# Shaping a nanobody against a NERD domain-containing protein

The starting design is a 118-residue nanobody that lies against a helix and the following loop of its target, a NERD domain-containing protein from Actinomycetes. No binder here has been made or tested, so all structures and binding effects are predictions.

Target sequence: MGVRDRPDGKRSANGKSYDPERLFLPPDDDLAPNRPGETLRARLDASGAGRFGLAVARLLGRRPVEDVWRRALAAEQCVGAALEELTGGGWEVVHSVVLPGDAVIPHLLIGPGGVFGIAALPGRRARVHVGETLVRLSRERQPWPHVRQVRHDSARASLVLSRGCGFLVQVRPVLVFVGAESVEVAPALEDVRVLRDTEVAGLGATAGELHPQRADRVHTVARNRRVWLWA

Starting nanobody: QVQLVESGGGLVRPGGSLRLSCAASGSSFRIEDAGWYRQAPGKQRELVARIFGNDLILYADSVKGRFTISRDNAKNAVYLQMNSLKPEDTAVYYCNAQIDTPDFEFYWGQGTQVTVSS

In silico complex, binder last:
């Protein structure tokens, strides 16, 4: 008889509480096999905009939304690959964590330096300005709410992981720009770490925030898809 | 419009106590989950204590045994009792709450200064 999981901690019909430490996860509930960009790849595949479709659209003078997704996917894969190189040094990564409302945390990095919620963004060889809530690229007129988004999603993740772990977990938001000409960060931005893709490996040198047992606990909870359903 | 208002900060000597309060104003909504963050100069904002909708309470290791979070559902308010204060507790303290709406938004207060100094 399985324990029925509930977000409010309500006991199941057989009196057992929610336990994210289950001995094993069914394959469909385990996020550890997720690859970088899994959600974006799924969206791109569903759109039918393969390499041929994009070539035809360009020949016809169209700029489909799939080009935006392909750039986002490439950035996410670049950062994801860099994060995977950190594994084996006490670090673990969980890619493509889907939250309610179609939000996605592209990468959760968990290890001795703490827990990081990482969003990868195409820098597009632009000069990037990262403000308190918005990101502006020199070649674009409209700013993007990426700072607000990563801050919000990391706060959601902090609550989910804290509840599941039984101790406070703070997920620290990180923005990574891939292929930017330059990145300037507003002095007032103190709670979001901003990196270039070449700086991602430096996260692996951080320590002193999580003991190995707690890092393992966070990873065990974070890879359980069902914990995220009520974020 | 929803606004969280913190109060109760101030200057206190080491070993002293303060009680922070956080109340919603400007609307009739119910706080589901609420907690306290703090940010010292030059440091990142850190989660200090949280009370969840199922009444689970969690504290950062640095404050366990000294701080107590509680809430009063009738007043729609959340409190942080801070005892045995240390200079390391000096920070701006922020209330953060998630309300019983489907928008998944967090509401932040403007912060209240706590200074622990001789």
């Amino acid at each position: 008889m399985g324990v029925r999981d509930r977000p409010d901690g309500k006991r199941s019909a057989n009196g057992k509480s929610y336990d994210p430490e289950r001995l094993f996860l069914p394959p469909d509930d385990d996020l550890a096999p997720n690859r970088p960009g899994e959600t974006l790849r799924a969206r791109l595949d569903a759109s039918g905009a393969g390499r041929f479709g994009l070539a035809v659209a360009r020949l016809l003078g169209r700029r489909p939304v799939e080009d935006v997704w392909r750039r986002a996917l490439a950035a996410e894969q670049c950062v994801g690959a860099a994060l995977e190189e950190l594994t084996g040094g006490g670090w673990e990564v969980v890619h493509s964590v889907v939250l309610p409302g179609d939000a996605v945390i592209p990468h959760l990095l968990i290890g001795p330096g703490g827990v990081f919620g990482i969003a990868a963004l195409p820098g597009r060889r632009a000069r990037v300005h990262v403000g308190e809530t918005l990101v502006r690229l020199s070649r674009e007129r409209q700013p993007w709410p990426h700072v607000r988004q990563v801050r919000h999603d990391s706060a959601r993740a902090s609550l989910v992981l804290s509840r599941g772990c039984g101790f406070l977990v703070q997920v620290r938001p990180v923005l990574v720009f891939v292929g930017a000409e330059s990145v300037e960060v507003a002095p007032a931005l103190e709670d979001v770490r901003v990196l270039r893709d070449t700086e991602v490996a430096g996260l692996g040198a951080t320590a002193g925030e999580l003991h190995p047992q707690r890092a393992d606990r966070v990873h065990t909870v974070a890879r359980n898809r069902r914990v995220w359903l009520w974020a | 419009q929803v606004q969280l208002v913190e109060s109760g900060g101030g200057l206190v000597r080491p070993g002293g106590s303060l009680r922070l309060s956080c109340a919603a104003s400007g609307s009739s909504f119910r706080i589901e989950d609420a907690g306290w963050y703090r940010q010292a100069p030059g440091k990142q904002r850190e989660l200090v204590a949280r009370i969840f909708g199922n009444d689970l309470i969690l504290y950062a290791d640095s404050v366990k045994g000294r701080f107590t979070i509680s809430r009063d559902n009738a007043k729609n308010a959340v409190y942080l009792q801070m005892n045995s204060l240390k200079p390391e507790d000096t920070a701006v303290y922020y209330c953060n709450a998630q309300i019983d709406t489907p928008d998944f938004e967090f509401y932040w207060g403007q912060g209240t200064q706590v200074t622990v100094s001789s």

Numbering runs sequentially along each chain and follows no antibody scheme. On the target helix, the binder's F106 (CDR3) covers H152, A155, R156 and L159, its F52 (CDR2) rests on L159 and R163, and its D33 (CDR1) forms a salt bridge with R163. Binder L58 lies against the loop, while the backbones of framework residues R45 and L47 hydrogen-bond to target Q170.

Every swap is in the binder. Each mutant is compared with the parent sequence, meaning the best design up to that point.

## F106I

What happens when isoleucine replaces F106, the ring covering target H152, A155, R156 and L159?

The mutant is predicted to bind far worse, and the parent sequence stays. No reliable binding pose emerges. In this setting, a smaller, branched side chain may cover the helix less well than a flat ring.

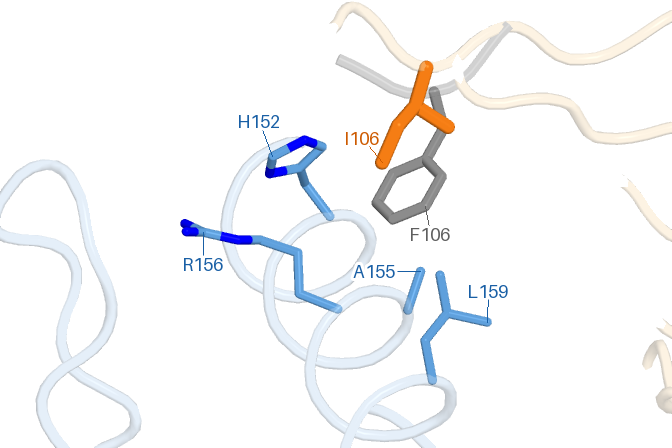
F106I beside target H152, A155, R156 and L159, with the old side chain gray, the new one orange and target residues blue. Dashes in these pictures mark polar contacts in a single prediction; the text follows the consensus of the predictions, so the two can differ.

## L58D and E105G

Binder L58 packs against target S162, G166, F167 and L168, while E105 only grazes H152. How do aspartate and glycine fare in their places?

Together they are expected to reduce affinity sharply and are dropped. The mutant has no dependable placement on the target. A charge on a largely nonpolar patch could be costly, and glycine could loosen CDR3, but the effects cannot be separated.

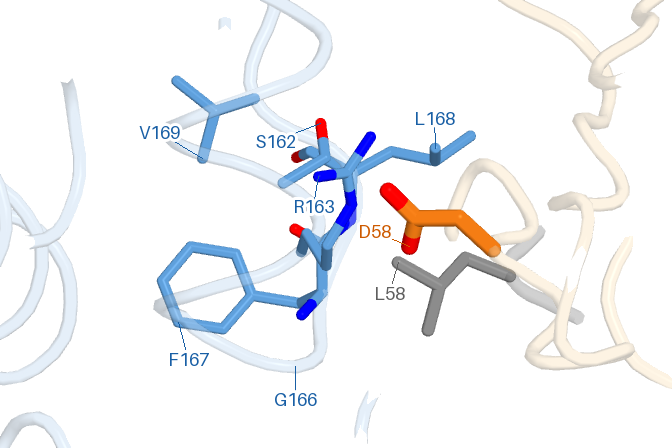
L58D among target residues including S162, G166, F167 and L168.

## F104Y

In CDR3, F104 leans on target P100 and R156. What does adding a hydroxyl to its ring do?

This swap is expected to enhance affinity, and the mutant becomes the parent sequence. Y104 only brushes target H152, and binder Q39 loses its hydrogen bond to target E190, so the contacts do not explain the gain. Tyrosine may simply suit a partly exposed position.

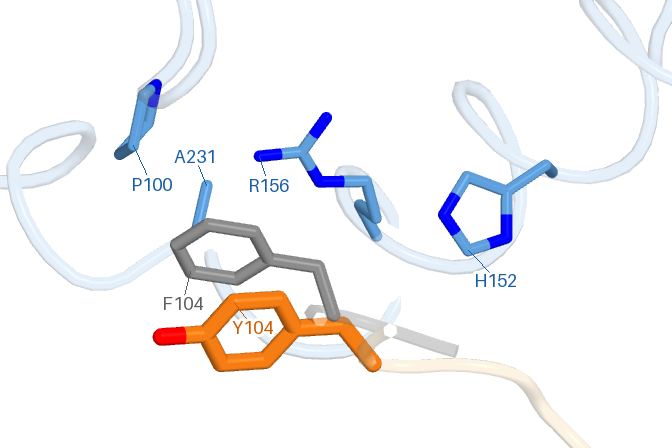
F104Y with target P100, H152, R156 and A231.

## R50K and L56Y

In CDR2, R50 rests on target L159 and L56 on target R163. What follows when they become lysine and tyrosine?

Much worse binding is predicted, so neither swap is kept. The complex cannot be modelled with confidence. Lysine preserves the charge but changes the shape, and tyrosine adds bulk beside R163; either could disturb the fit.

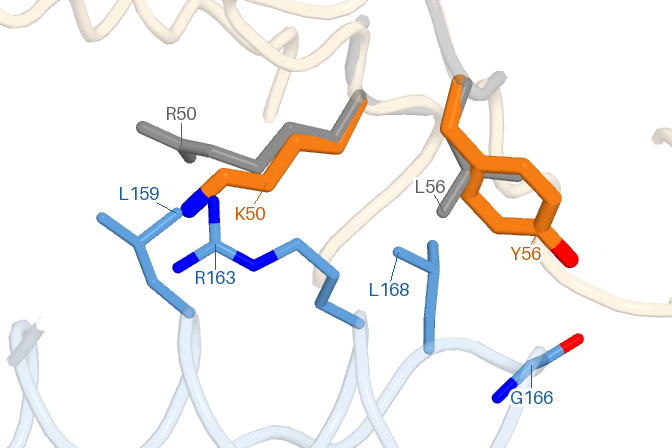
R50K and L56Y near target L159, R163, G166 and L168.

## F52L and F106W

Binder F52 now touches target L159, S162 and R163, and F106 still spans H152, A155, R156 and L159. What if the first shrinks to leucine while the second grows to tryptophan?

The mutant is predicted to bind far worse and is set aside. It finds no convincing pose. Both rings meet target L159, so changing them together may spoil the packing around it, though neither swap can be singled out.

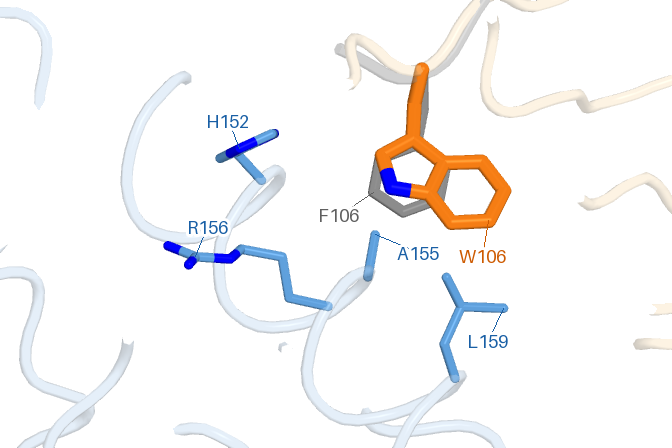
F106W against target H152, A155, R156 and L159.

## F106I with Y104 in place

F106 retains its contacts with target H152, A155, R156 and L159. How does isoleucine do here now that the parent sequence carries Y104?

Again the swap is expected to reduce affinity greatly, and it is discarded. With no trustworthy pose, the nearby tyrosine appears not to make up for the missing ring.

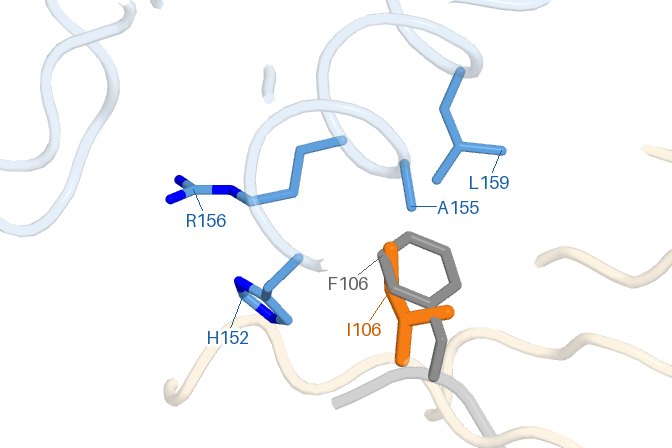
F106I facing target H152, A155, R156 and L159.

## F106L

Leucine branches farther from the backbone than isoleucine. How does it compare with F106 on the same patch of target H152, A155, R156 and L159?

It too is predicted to bind much worse, leaving the parent sequence unchanged. Its placement is uncertain. Since both isomers fare poorly, lost ring surface seems a likelier cause than branching, at least with these neighbors.

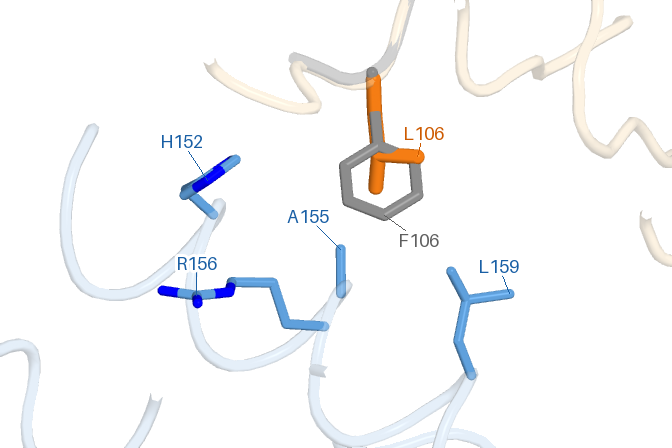
F106L next to target H152, A155, R156 and L159.

## R50T and F106I

Binder R50 and F106 both touch target L159, and F106 also covers H152, A155 and R156. What happens when they become threonine and isoleucine together?

The pair is expected to enhance affinity, and both swaps enter the parent sequence. T50 packs on target L168. I106 packs on H152, A155 and R156 and makes a backbone hydrogen bond to H152. Elsewhere, binder R45 gains a salt bridge with target D191, and Y104 settles against target P100. Target R214 loses both its salt bridge with binder D61 and its unfavorable closeness to the positive K64.

This mutant differs from the preceding F106I mutant only by R50T, so threonine is what makes isoleucine workable. Removing the long arginine may let the nanobody settle at a slightly different angle. Whether T50 would help without I106 is unknown.

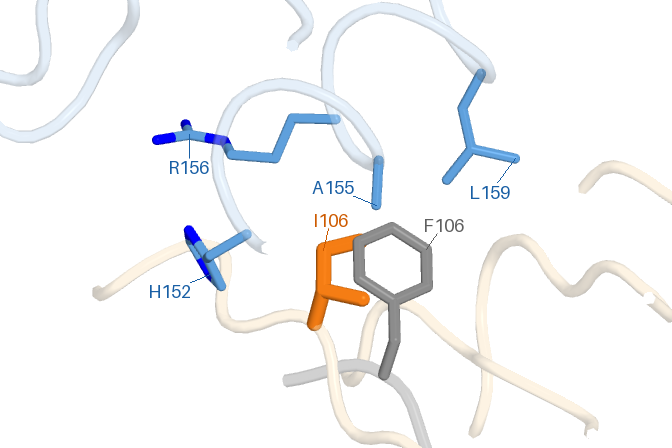
F106I alongside target H152, A155, R156 and L159.

## D100E

The binder's D100, in CDR3, makes no lasting contact with the target. Does lengthening it to glutamate matter?

A large drop in affinity is predicted, and D100 stays. No reliable pose is found, and there is no lost contact to explain why. The shorter aspartate might help hold the loop in shape.

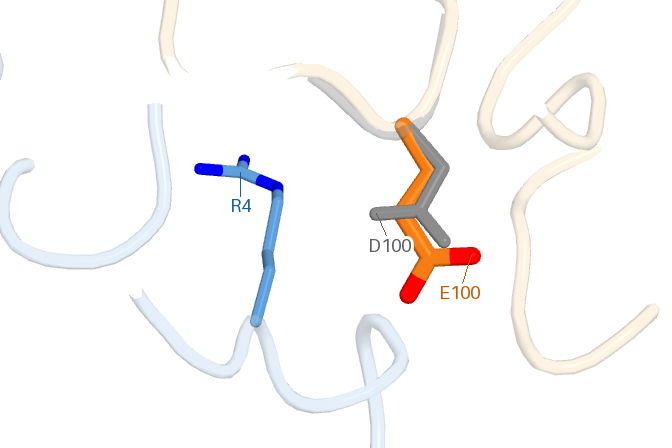
Binder D100E near target R4.

## L58T and I106Y

L58 sits on target S162, G166, F167 and L168, while I106 packs on H152, A155 and R156 and hydrogen-bonds to H152 through backbone. What comes of threonine at 58 and tyrosine at 106?

This mutant is predicted to bind far worse and goes no further. Its pose is unresolved. Threonine offers the loop less nonpolar surface, and tyrosine may crowd the helix, so either could be responsible.

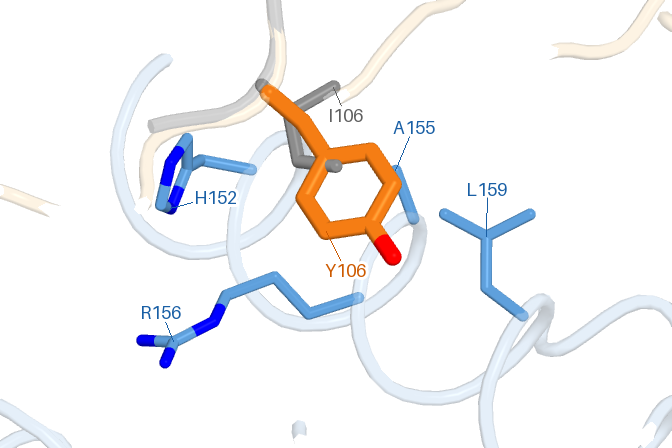
I106Y with target H152, A155, R156 and L159.

## Y104W and I106F

Y104 now lies against target R4 and P100, and I106 against H152, A155 and R156. How does CDR3 respond to tryptophan at 104 with phenylalanine restored at 106?

The two swaps are expected to reduce affinity substantially, and neither is retained. The mutant cannot be confidently placed. Tryptophan may be too large, or F106 may no longer fit once T50 is present.

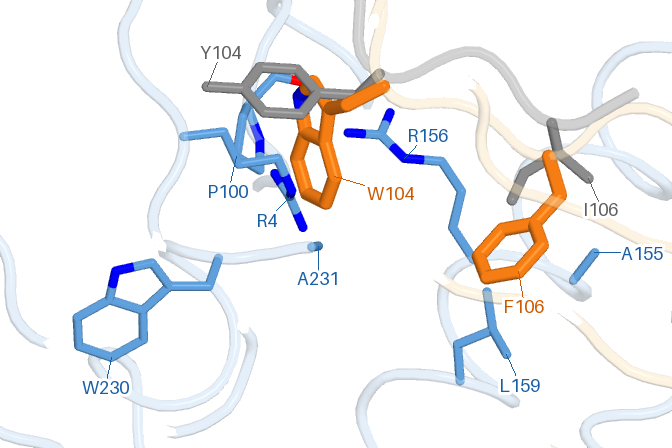
Y104W and I106F among target residues including R4, P100, A155, R156 and L159.

## L58F and N96S

L58 contacts target S162, G166, F167 and L168, whereas binder N96 just skims A155. What do phenylalanine and serine do in these positions?

Binding is predicted to be much worse, so the parent sequence stands. No clear pose emerges. A rigid ring may fit the loop less well than leucine, although serine could also alter the base of CDR3.

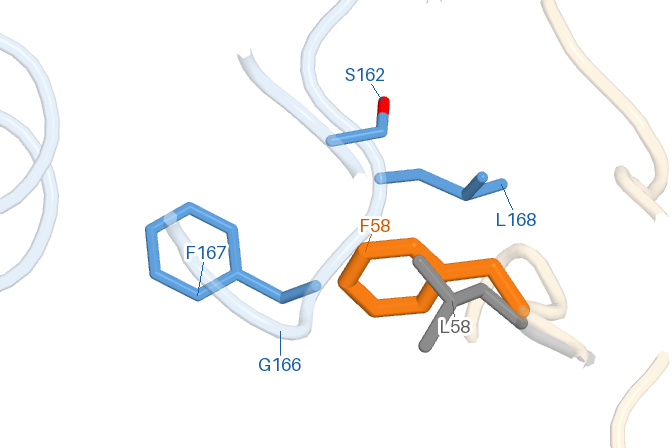
L58F at target S162, G166, F167 and L168.

## L58Y and Q98D

Binder Q98 hydrogen-bonds to target R4, and L58 occupies its patch of S162, G166, F167 and L168. What is the effect of aspartate at 98 and tyrosine at 58?

Affinity is expected to fall steeply, and both swaps are left behind. Aspartate could in principle pair with R4, but no dependable pose supports that. Charged, small polar and aromatic replacements for L58 have all fared badly, suggesting a close fit for leucine, though each came with a second swap.

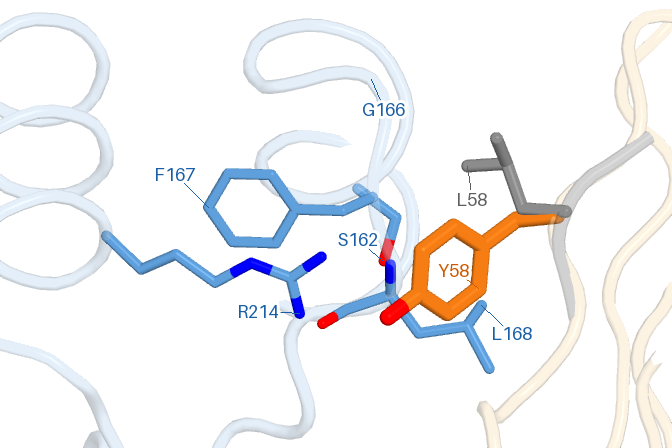
L58Y near target S162, G166, F167, L168 and R214.

## E105Y

In the current parent sequence, E105 hydrogen-bonds to target H152. What if tyrosine takes its place?

The mutant is predicted to bind better and becomes the parent sequence. Y105 packs against H152 in place of the hydrogen bond. Broad ring contact with histidine may be worth more than a polar interaction for which water competes.

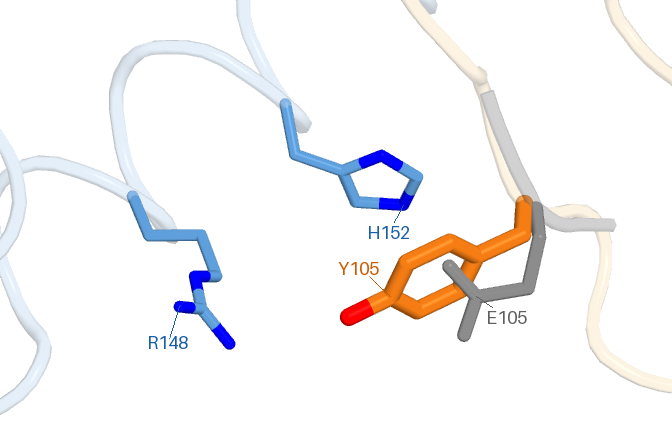
E105Y beside target R148 and H152.

## D55G and Q98L

Binder D55, in CDR2, has no persistent target contact, and Q98 now only grazes target R156, L159 and A231. How do glycine at 55 and leucine at 98 fare?

Together they are expected to enhance affinity, and both are kept. G55 also has no steady contact, and L98 lightly touches L159 and A231, so the contacts explain little. Glycine may ease the CDR2 turn, or leucine may suit its nonpolar neighbors; neither swap can take the credit alone.

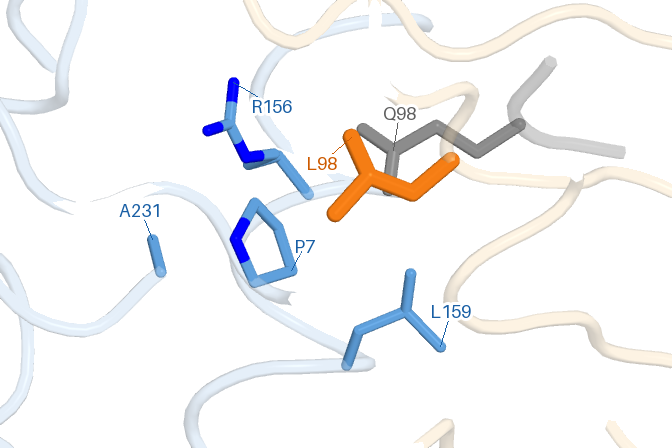
Q98L near target P7, R156, L159 and A231.

## The resulting design

The best design carries R50T, D55G, Q98L, F104Y, E105Y and F106I. It is predicted to bind far better than the starting nanobody, with a confidently modelled interface.

Final nanobody: QVQLVESGGGLVRPGGSLRLSCAASGSSFRIEDAGWYRQAPGKQRELVATIFGNGLILYADSVKGRFTISRDNAKNAVYLQMNSLKPEDTAVYYCNALIDTPDYYIYWGQGTQVTVSS

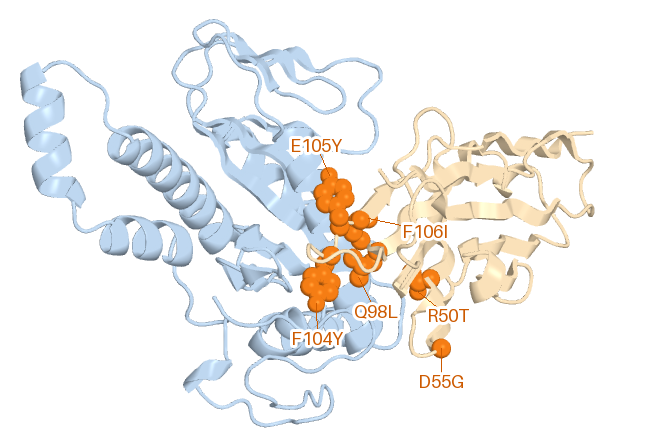
The whole final complex, with the target pale blue, the binder pale orange and side chains that differ from the start as orange spheres.

## What this target wants from a binder

The predictions favor nonpolar and aromatic cover along the target helix. Binder Y105 and I106 meet H152, with I106 extending to A155 and R156, and W108 packs on R151 and A155. Farther along, F52 covers L159, S162 and R163, while L56 packs on R163 and D33 supplies its opposite charge. Tyrosine is favored at binder position 104, finally resting on target R4 and R6.

At the target loop, the models favor leucine at binder position 58 and a small threonine at 50, both touching L168. The framework completes the interface: R45 and L47 make backbone hydrogen bonds to target Q170, Y37 packs against it, Q44 and Q39 hydrogen-bond to R172 and the E190 backbone respectively, and R45 pairs with D191.

The predictions argue against isoleucine or leucine at 106 while R50 remains, and against lengthening binder D100. Less firmly, because those swaps came in pairs, they discourage replacing L58 or putting tryptophan at 104 or 106. Positions 50 and 106 are best chosen together, since isoleucine at 106 is favored only in the company of T50.